# Fitting a Helical Minibinder to an L,D-Transpeptidase Domain

How can a pair of helices hold on to a surface made largely of loops, where charged, polar and oily side chains lie close together? Arginines call for a countercharge, leucines and a phenylalanine offer nonpolar surface, and histidines can donate or accept hydrogen bonds. Covering one kind of group risks stripping water from its neighbour and giving nothing back.

This site belongs to an L,D-transpeptidase catalytic domain-containing protein from Hyphomicrobiales, and our binder is a 65-residue miniprotein. Every complex here is a computed model, and every binding outcome is a prediction drawn from such models, not a measurement.

Target sequence: MTLAAVTAAHAEIVVRVDKSAQRMHVLVDGEVRHKFVVSTGLAGGPPTGRFKPQRLERKWHSRLYNMAPMPYSIFFHGHFAIHGTNAVRKLGQRASHGCVRLHPNNAAKLFDLVKTRGMANTRIIIEPVTRAADLAPRPKVEAKAEGATSETAEVQISDVKAE

Starting binder sequence: NMTLEEKIKEIKKRIWDIEEATTVLSLVKRAIKRKGKADPDIIDLAKEMIQIIKKNADEIEKLLQ

Predicted starting complex, target first:
Amino acid sequence: MTLAAVTAAHAEIVVRVDKSAQRMHVLVDGEVRHKFVVSTGLAGGPPTGRFKPQRLERKWHSRLYNMAPMPYSIFFHGHFAIHGTNAVRKLGQRASHGCVRLHPNNAAKLFDLVKTRGMANTRIIIEPVTRAADLAPRPKVEAKAEGATSETAEVQISDVKAE
Amino acid sequence: NMTLEEKIKEIKKRIWDIEEATTVLSLVKRAIKRKGKADPDIIDLAKEMIQIIKKNADEIEKLLQ
């Protein structure tokens, strides 16, 4: 039909992860469809490179993080995935063990897009952390005044309000 | 009281966890090299991964007895 995007094939999806900015741009047929806030690895994962989705798991759990849910997981390189997270307060900063984390609603949008258009029509591009971003002070993930603690943070928030 | 098949399946899960933790440690090493120092949160991440490796190795050892 249209062969103008032979390298892109039909219905191309390009997921571009900017580890420096902690942002994801989702391009569909060459046009930006979504801009998502992400959280990538504290130590700079996922690795920089160009990948394709390898496996889709609507439901998955992280054994490393006490069976934390990883809804809408798109695995693209070994143990690395793009997925939803309940830790939405940390989006916008490097805080994961190496996966790309999204708000669950955004993960659902991406997952459904990839499932509908096909994994073979999807490319995932992980951009390097720039030197400036690498040297910048990182925000304190534990500095939330509302009692941001481990998995009981919501409970601690209500305790702070009661003060 | 686990069957042999159940033990093999559990060992596979624990090997997967060790592999993931080892991958994260490789990322920590690269981050330290790139930055020229080891920030406290990076050290804490490495310590977490080391504990995961130790725990899973111990559990595999138990399953092999």

Each mutant is made from, and compared with, the current lead, meaning the best design so far. Residues belong to the binder unless assigned to the target.

## 1. Positions 19 and 41

Glu19, on the first helix, only grazes target His79. Asp41, on the second, rests against target Leu42 and forms a salt bridge with target Arg138. Is glutamine in place of Glu19, with histidine in place of Asp41, affinity-enhancing, affinity-reducing or neutral?

Affinity-reducing, by prediction, so the starting design stays. The model finds no dependable placement for this mutant. Losing the charge pair is a plausible cause, but we cannot separate the two substitutions.

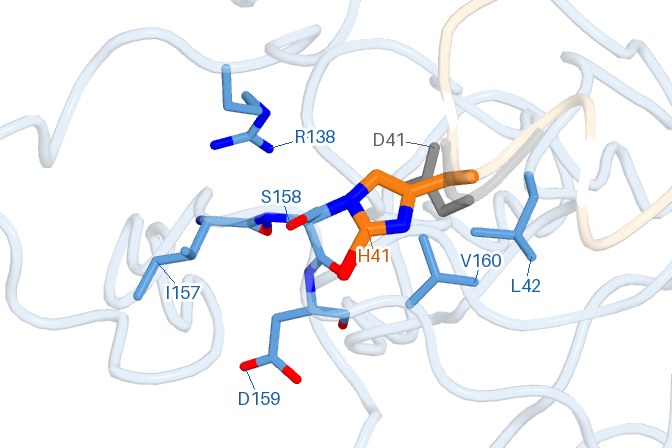
Histidine in place of Asp41, with the old side chain gray, the new one orange, and target residues, including Leu42 and Arg138, blue. Throughout, dashed lines are the polar contacts of just the one model drawn; the text counts only contacts that most of the models share.

## 2. Position 13

Lys13, on the first helix, lies against target Arg63, positive beside positive. What does methionine in place of Lys13 do to recognition of the target?

Predicted recognition looks essentially the same, and the substitution is set aside. Methionine keeps the contact without the charge, which suggests that the repulsion costs little.

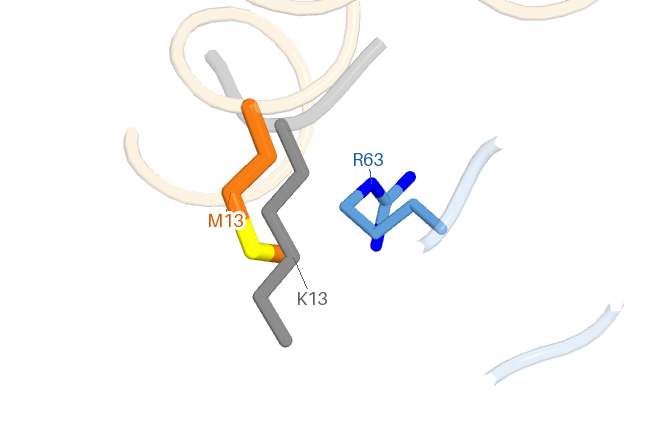
Methionine in place of Lys13, beside target Arg63.

## 3. Positions 13 and 23

Thr23, further along the first helix, touches target Phe80, while Lys13 still adjoins target Arg63. Does binding survive glutamate in place of Thr23 together with methionine in place of Lys13?

Yes, and it is predicted to improve, so both enter the current lead. Met13 leans on target Arg63. Glu23 touches target His79 and Phe80 and hydrogen-bonds to that histidine's ring and backbone. Since methionine alone is neutral, glutamate probably supplies the gain, its longer side chain bringing a carboxylate within reach of the loop.

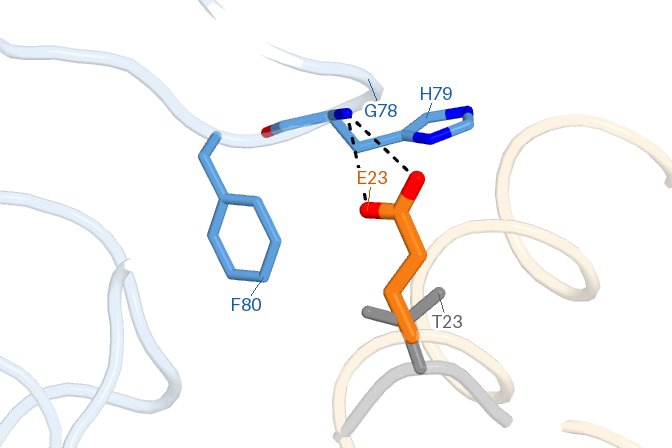
Glutamate in place of Thr23, with target Gly78, His79 and Phe80.

## 4. Positions 20 and 34

Glu20 lies against target Leu64 and His79. Arg34, late in the same first helix, sits near target Arg94 and presses against target Asp134 in a salt bridge. Do aspartate in place of Glu20 and lysine in place of Arg34 push affinity up or down?

Sharply down, the prediction says, and we keep the current lead. No trustworthy bound arrangement emerges. Both charges are conserved, so reach or hydrogen-bonding geometry may matter at one position or both.

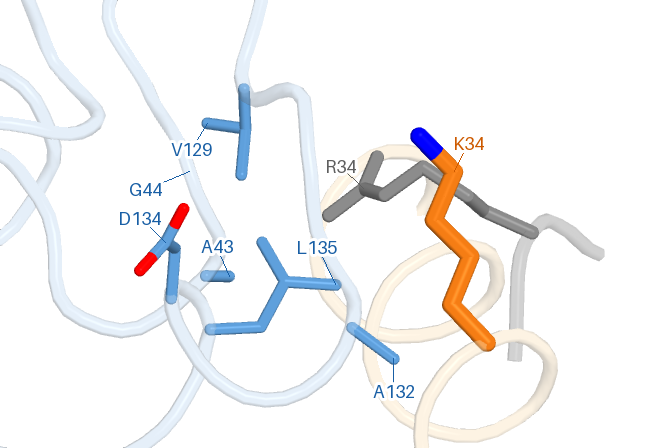
Lysine in place of Arg34, with target residues including Ala43, Asp134 and Leu135.

## 5. Positions 20 and 34

Take the same pair, Glu20 beside target Leu64 and His79, and Arg34 bridging to target Asp134. Which way does binding move with leucine in place of Glu20 and asparagine in place of Arg34?

Downward: computed binding deteriorates, and the current lead stands. The complex is too uncertain for us to read its contacts. Neutral asparagine cannot form the salt bridge, which may contribute, though leucine's share is unknown.

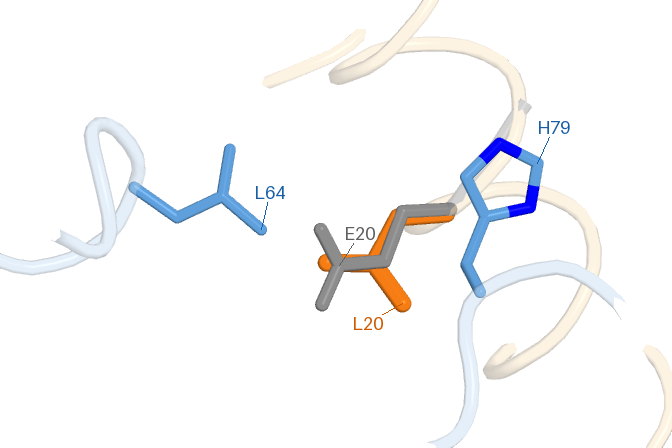
Leucine in place of Glu20, with target Leu64 and His79.

## 6. Position 31

Ala31, on the first helix, meets target Ala43. Does valine in place of Ala31 reduce affinity?

Yes, predicted affinity seems to decrease, so alanine stays. Valine touches the same target residue, and the contacts alone do not explain the loss. Its branched side chain may crowd a close approach, or it may suit the helix less well.

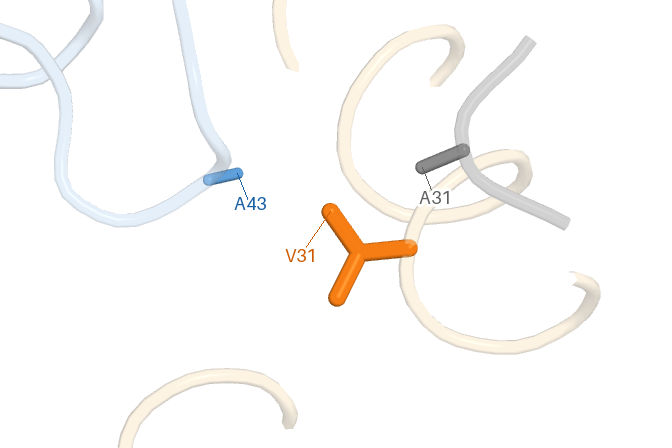
Valine in place of Ala31, beside target Ala43.

## 7. Positions 19 and 34

In the current lead, Glu19 touches and hydrogen-bonds to target His79, while Arg34 pairs with target Asp134. How would you classify glutamine in place of Glu19 plus glutamate in place of Arg34: enhancing, reducing or neutral?

It is modelled as affinity-reducing, and neither is kept. Gln19 stays against the histidine without the hydrogen bond, and Glu34 finds no lasting partner. An acid is likely a poor match for the target's aspartate, although either substitution could be costly.

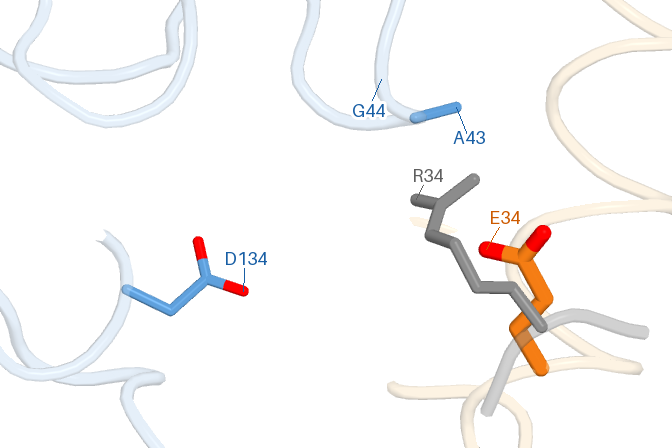
Glutamate in place of Arg34, with target Ala43, Gly44 and Asp134.

## 8. Positions 17 and 23

Asp17, on the first helix, forms a salt bridge with target Arg63 and touches target Leu64. Glu23 hydrogen-bonds to target His79. How does recognition respond to asparagine in place of Asp17 and valine in place of Glu23?

Recognition is predicted to suffer, leaving the current lead in place. Asn17 retains only target Leu64, Val23 retains only target Phe80, and Val24 parts from target His97. Simple contact apparently cannot replace the polar interactions of one or both acids.

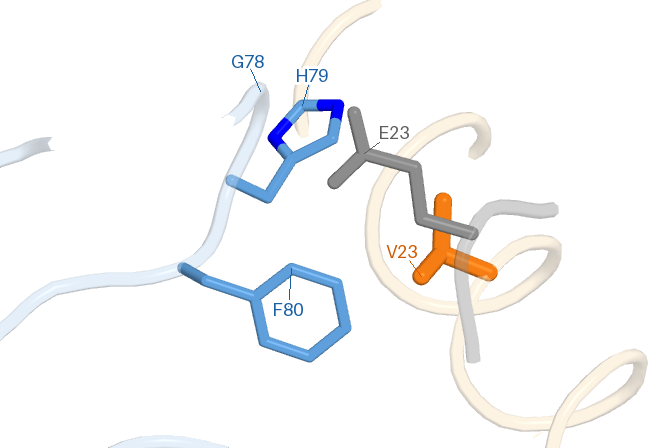
Valine in place of Glu23, with target Gly78, His79 and Phe80.

## 9. Position 56

Asn56, on the second helix, just brushes target Arg63. Does binding come through intact with threonine in place of Asn56?

Yes, and computed binding improves, so Thr56 joins the current lead. Yet threonine makes no persistent contact with the target, and Arg34 loses its close packing with target Asp134 while keeping the salt bridge. The contacts leave this gain unexplained.

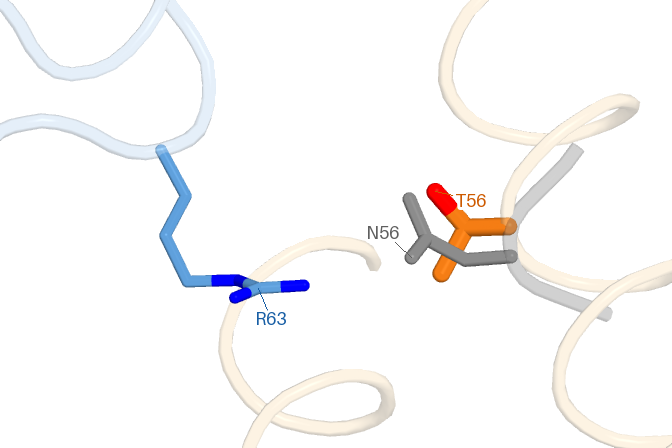
Threonine in place of Asn56, with target Arg63.

## 10. Positions 17 and 27

Asp17 pairs with target Arg63, and Leu27, also on the first helix, nestles against target Gly45 and Phe80. Would you expect serine in place of Asp17 and glutamate in place of Leu27 to send affinity up or down?

Far down, by prediction, and the current lead holds. The model cannot place this binder reliably. Removing a salt bridge and putting a charge against a nonpolar patch could each be expensive.

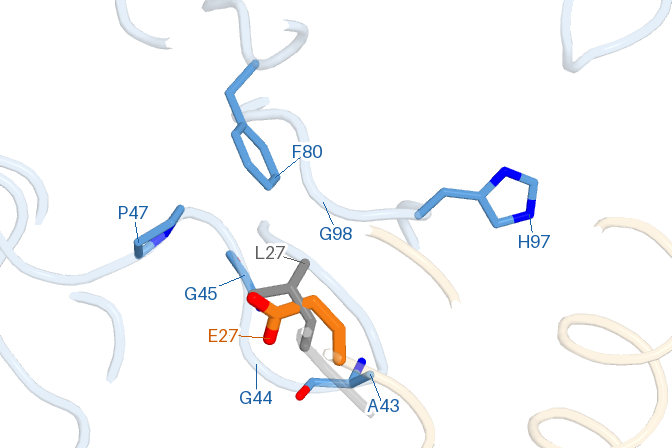
Glutamate in place of Leu27, with target residues including Gly45, Pro47, Phe80 and His97.

## 11. Position 52

Ile52, on the second helix, touches target Leu64. In which direction, if any, does phenylalanine in place of Ile52 move binding?

Upward: predicted binding improves, and Phe52 is carried forward. The ring reaches both Arg63 and Leu64 of the target. Met49 gains contact with that leucine as Asp17 loses it, and Glu59 forms a salt bridge with that arginine. The broad aromatic face probably covers the loop better and helps seat the second helix.

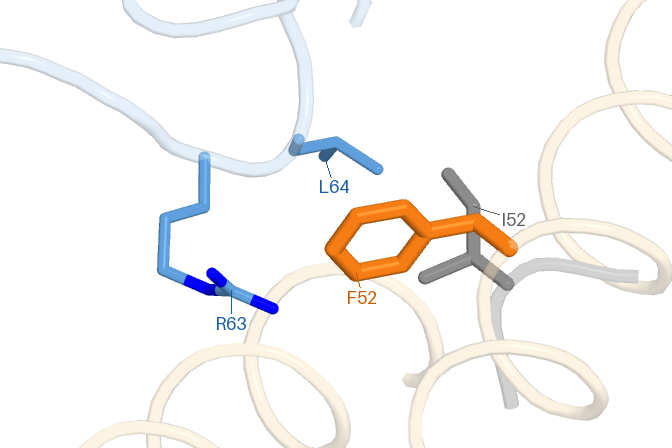
Phenylalanine in place of Ile52, with target Arg63 and Leu64.

## 12. Positions 23 and 45

Glu23 engages target His79 and Phe80, while Leu45, on the second helix, touches target Leu42 and His97. Do asparagine in place of Glu23 and isoleucine in place of Leu45 lower affinity?

Yes, modelled affinity seems to fall, so we keep neither. Ile45 preserves leucine's partners, and Glu48 gains a hydrogen bond to target His97. Asn23 still bonds to the ring of target His79 but loses its backbone and target Phe80, and Glu19 no longer packs against that ring. The shorter, neutral asparagine is the likelier cause, though it is not tested alone.

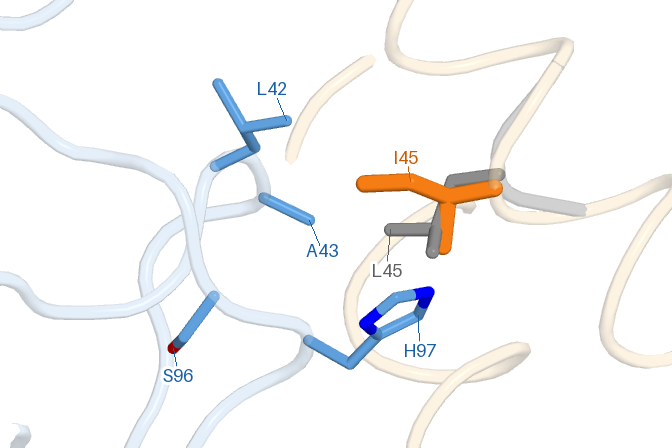
Isoleucine in place of Leu45, with target Leu42, Ala43, Ser96 and His97.

## 13. Positions 21 and 23

Ala21, on the first helix, scarcely reaches target Leu64, and Glu23 hydrogen-bonds to target His79. Is arginine in place of Ala21, with phenylalanine in place of Glu23, enhancing, reducing or neutral?

Strongly affinity-reducing in the prediction, so the current lead remains. No convincing complex forms in the model. Phenylalanine cannot reproduce glutamate's hydrogen bonds, and arginine adds bulk and positive charge near the loop bearing target Arg63. Either might disrupt the fit.

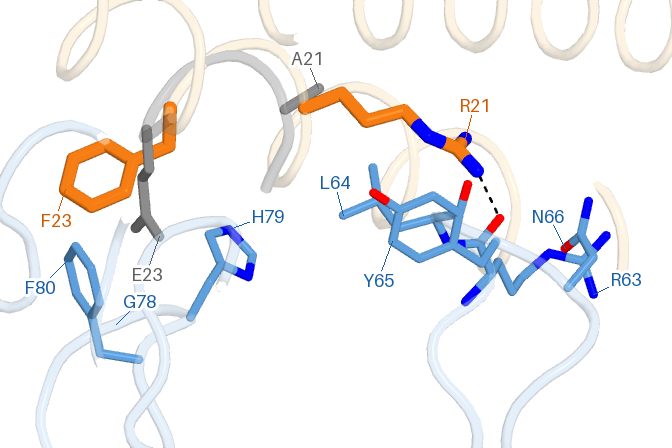
Phenylalanine in place of Glu23 and arginine in place of Ala21, with target residues including Arg63, Leu64, His79 and Phe80.

## 14. Positions 23 and 34

Glu23 bonds to target His79, and Arg34 to target Asp134. What happens to recognition with the original threonine in place of Glu23 and alanine in place of Arg34?

Predicted recognition suffers, and the mutant is dropped. Thr23 touches only target Phe80, and Ala34 has no stable contact. Lys35 also leaves target Asp134, and Asp41 loses its salt bridge with target Arg138, so the cost may extend beyond the substituted residues.

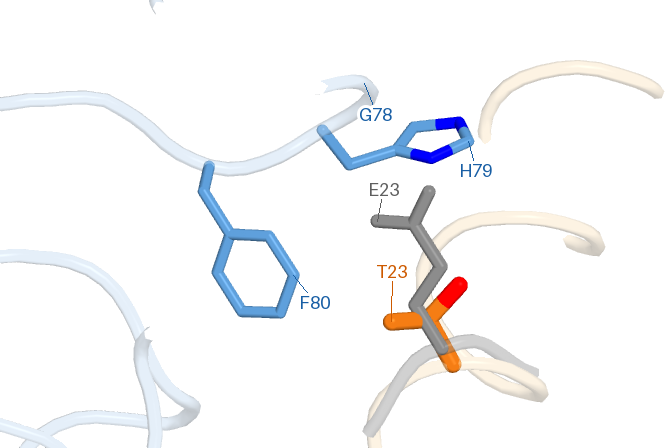
Threonine in place of Glu23, with target Gly78, His79 and Phe80.

## 15. Position 23

Now consider Glu23 alone, hydrogen-bonded to target His79 and resting on target Phe80. Does binding survive lysine in place of Glu23 intact?

No, it is predicted to weaken greatly, and glutamate stays. Lys23 holds no steady contact, Glu19 loses its packing with target His79, and Val24 leaves target His97. New contacts from Trp16 to target Gly78 and from Glu48 to target His97 do not compensate. Lysine has length but cannot accept hydrogen bonds, which suggests that this spot needs both reach and an acceptor.

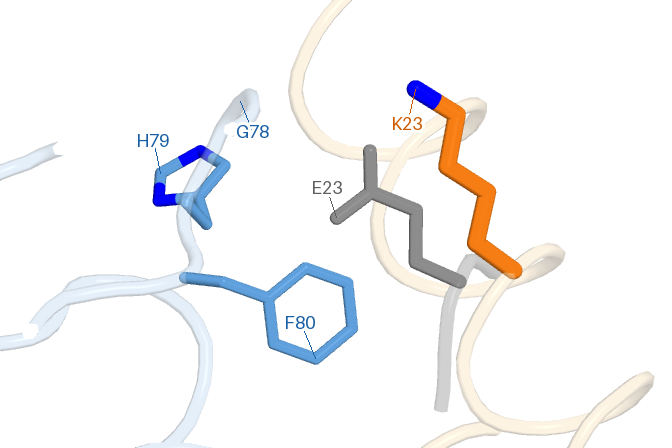
Lysine in place of Glu23, with target Gly78, His79 and Phe80.

## 16. Positions 19 and 34

Glu19 hydrogen-bonds to target His79, and Arg34 offsets the charge of target Asp134. Do leucine in place of Glu19 and phenylalanine in place of Arg34 push affinity up or down?

Down, as computed, so the current lead is unchanged. Leu19 touches the histidine, and Phe34 lies against target Arg131, Ala132 and Leu135. The hydrogen bond from position 19 and the salt bridges from positions 34 and 41 disappear, however, and the added nonpolar contact seems too little to repay them.

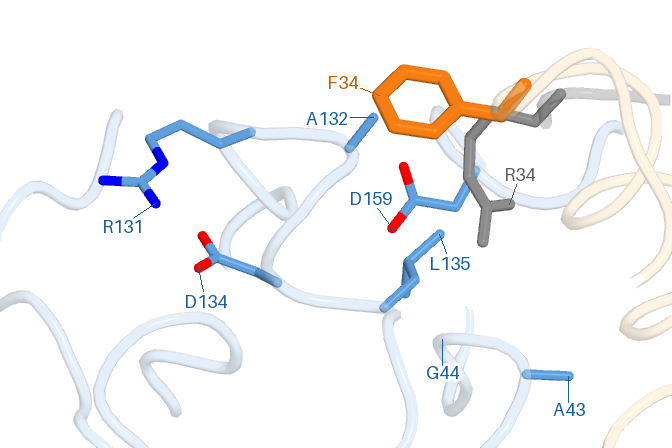
Phenylalanine in place of Arg34, with target residues including Arg131, Ala132, Asp134 and Leu135.

## 17. Position 45

Leu45 sits against target Leu42 and His97. Which way does glutamate in place of Leu45 shift binding?

No directional change is predicted, and leucine is retained. Glu45 keeps both neighbours and adds a hydrogen bond to the histidine. That bond may only just repay the cost of taking water away from a carboxylate.

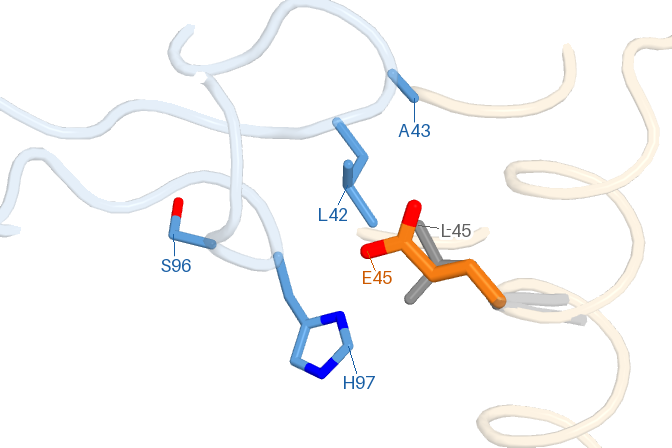
Glutamate in place of Leu45, with target Leu42, Ala43, Ser96 and His97.

## 18. Positions 34 and 48

Arg34 bridges to target Asp134, while Glu48, on the second helix, skims target His97. Do proline in place of Arg34 and arginine in place of Glu48 reduce affinity?

Yes, expected affinity seems to drop, and neither is adopted. Arg48 hydrogen-bonds to target His97, and Trp16 to target His79, but Pro34 has no regular partner. Asp41 loses its bridge to target Arg138, and Leu45 leaves target Leu42. Proline may distort the helix end as well as removing a charge, though its effect is not isolated.

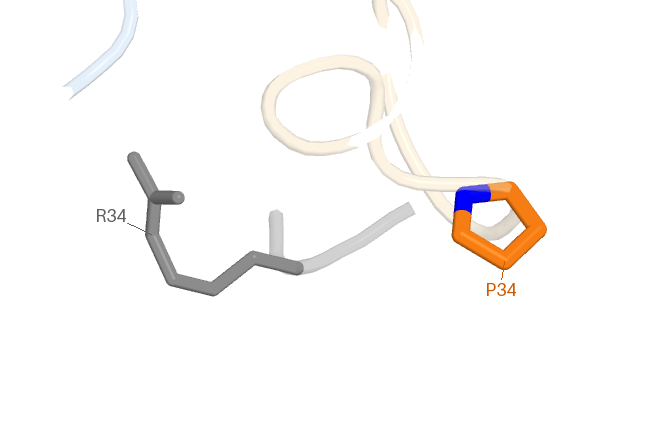
Proline in place of Arg34, with the old binder laid onto the new pose and no target residue near enough to draw.

## 19. Positions 20 and 24

Glu20 touches target Leu64 and His79, and Val24, one helical turn on, touches target His97. Is glycine in place of Glu20, with isoleucine in place of Val24, enhancing, reducing or neutral?

Affinity-enhancing, by prediction, and both enter the current lead. Gly20 hardly meets the old partners, while Ile24 spans target Phe80 and His97. Glu23 shifts its hydrogen bonding from target His79 to target His77. Asp17 now bonds to target His79, Glu19 loses its packing there, and Trp16 reaches target Gly78. Perhaps glycine makes room while isoleucine fills a gap, but neither can be credited alone.

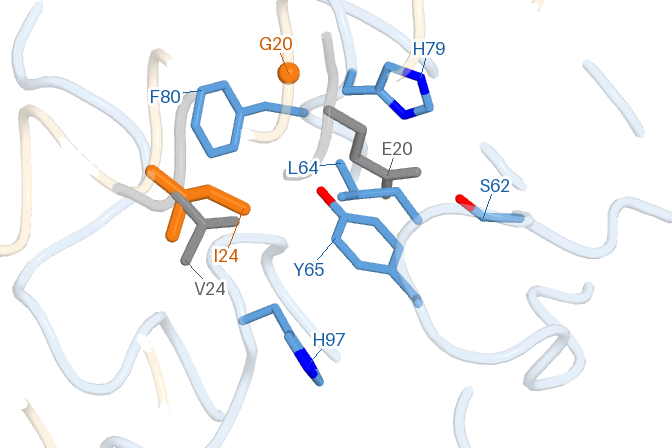
Glycine in place of Glu20 and isoleucine in place of Val24, with target residues including Leu64, His79, Phe80 and His97.

## What this target wants from a binder

The best design is this last mutant, predicted to bind far better than the start. It carries Met13, Gly20, Glu23, Ile24, Phe52 and Thr56.

Final binder sequence: NMTLEEKIKEIKMRIWDIEGATEILSLVKRAIKRKGKADPDIIDLAKEMIQFIKKTADEIEKLLQ

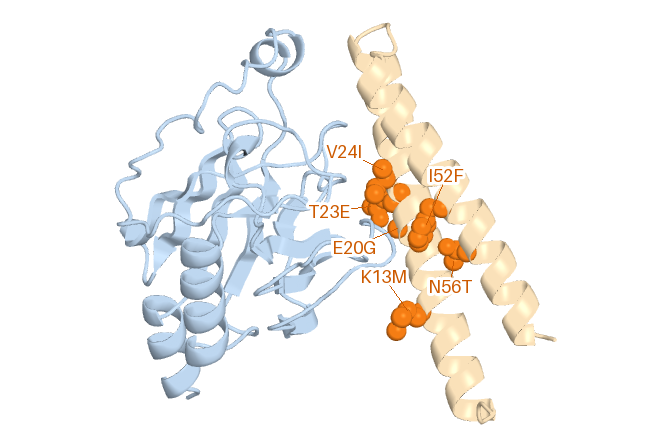
The whole final complex, with the target pale blue, the binder pale orange, and side chains that differ from the start as orange spheres.

The predictions most clearly favor glutamate at binder position 23, a long hydrogen-bond acceptor facing target His77 and His79. Around it they favor fitted nonpolar surface: Ile24 and Leu27 on target Phe80, Trp16 on target Gly78 and His79, a small Ala31 against target Ala43, and aromatic Phe52 over target Arg63 and Leu64. Of these nonpolar positions, only 31 and 52 are tested singly, and the support for Ile24 comes jointly with Gly20.

The favored design also pairs charges: Asp17 and Glu59 with target Arg63, Arg34 with target Asp134, and Asp41 with target Arg138. Every mutant replacing Asp17, Arg34 or Asp41 fares worse, although each carries a second substitution. Positions 13 and 45 appear more tolerant, and Thr56 is favored for no evident reason.

The predictions argue against lysine at 23 and valine at 31 and, less directly, against short or nonpolar side chains at 23, an acid at 27, and trading established salt bridges for extra nonpolar contact.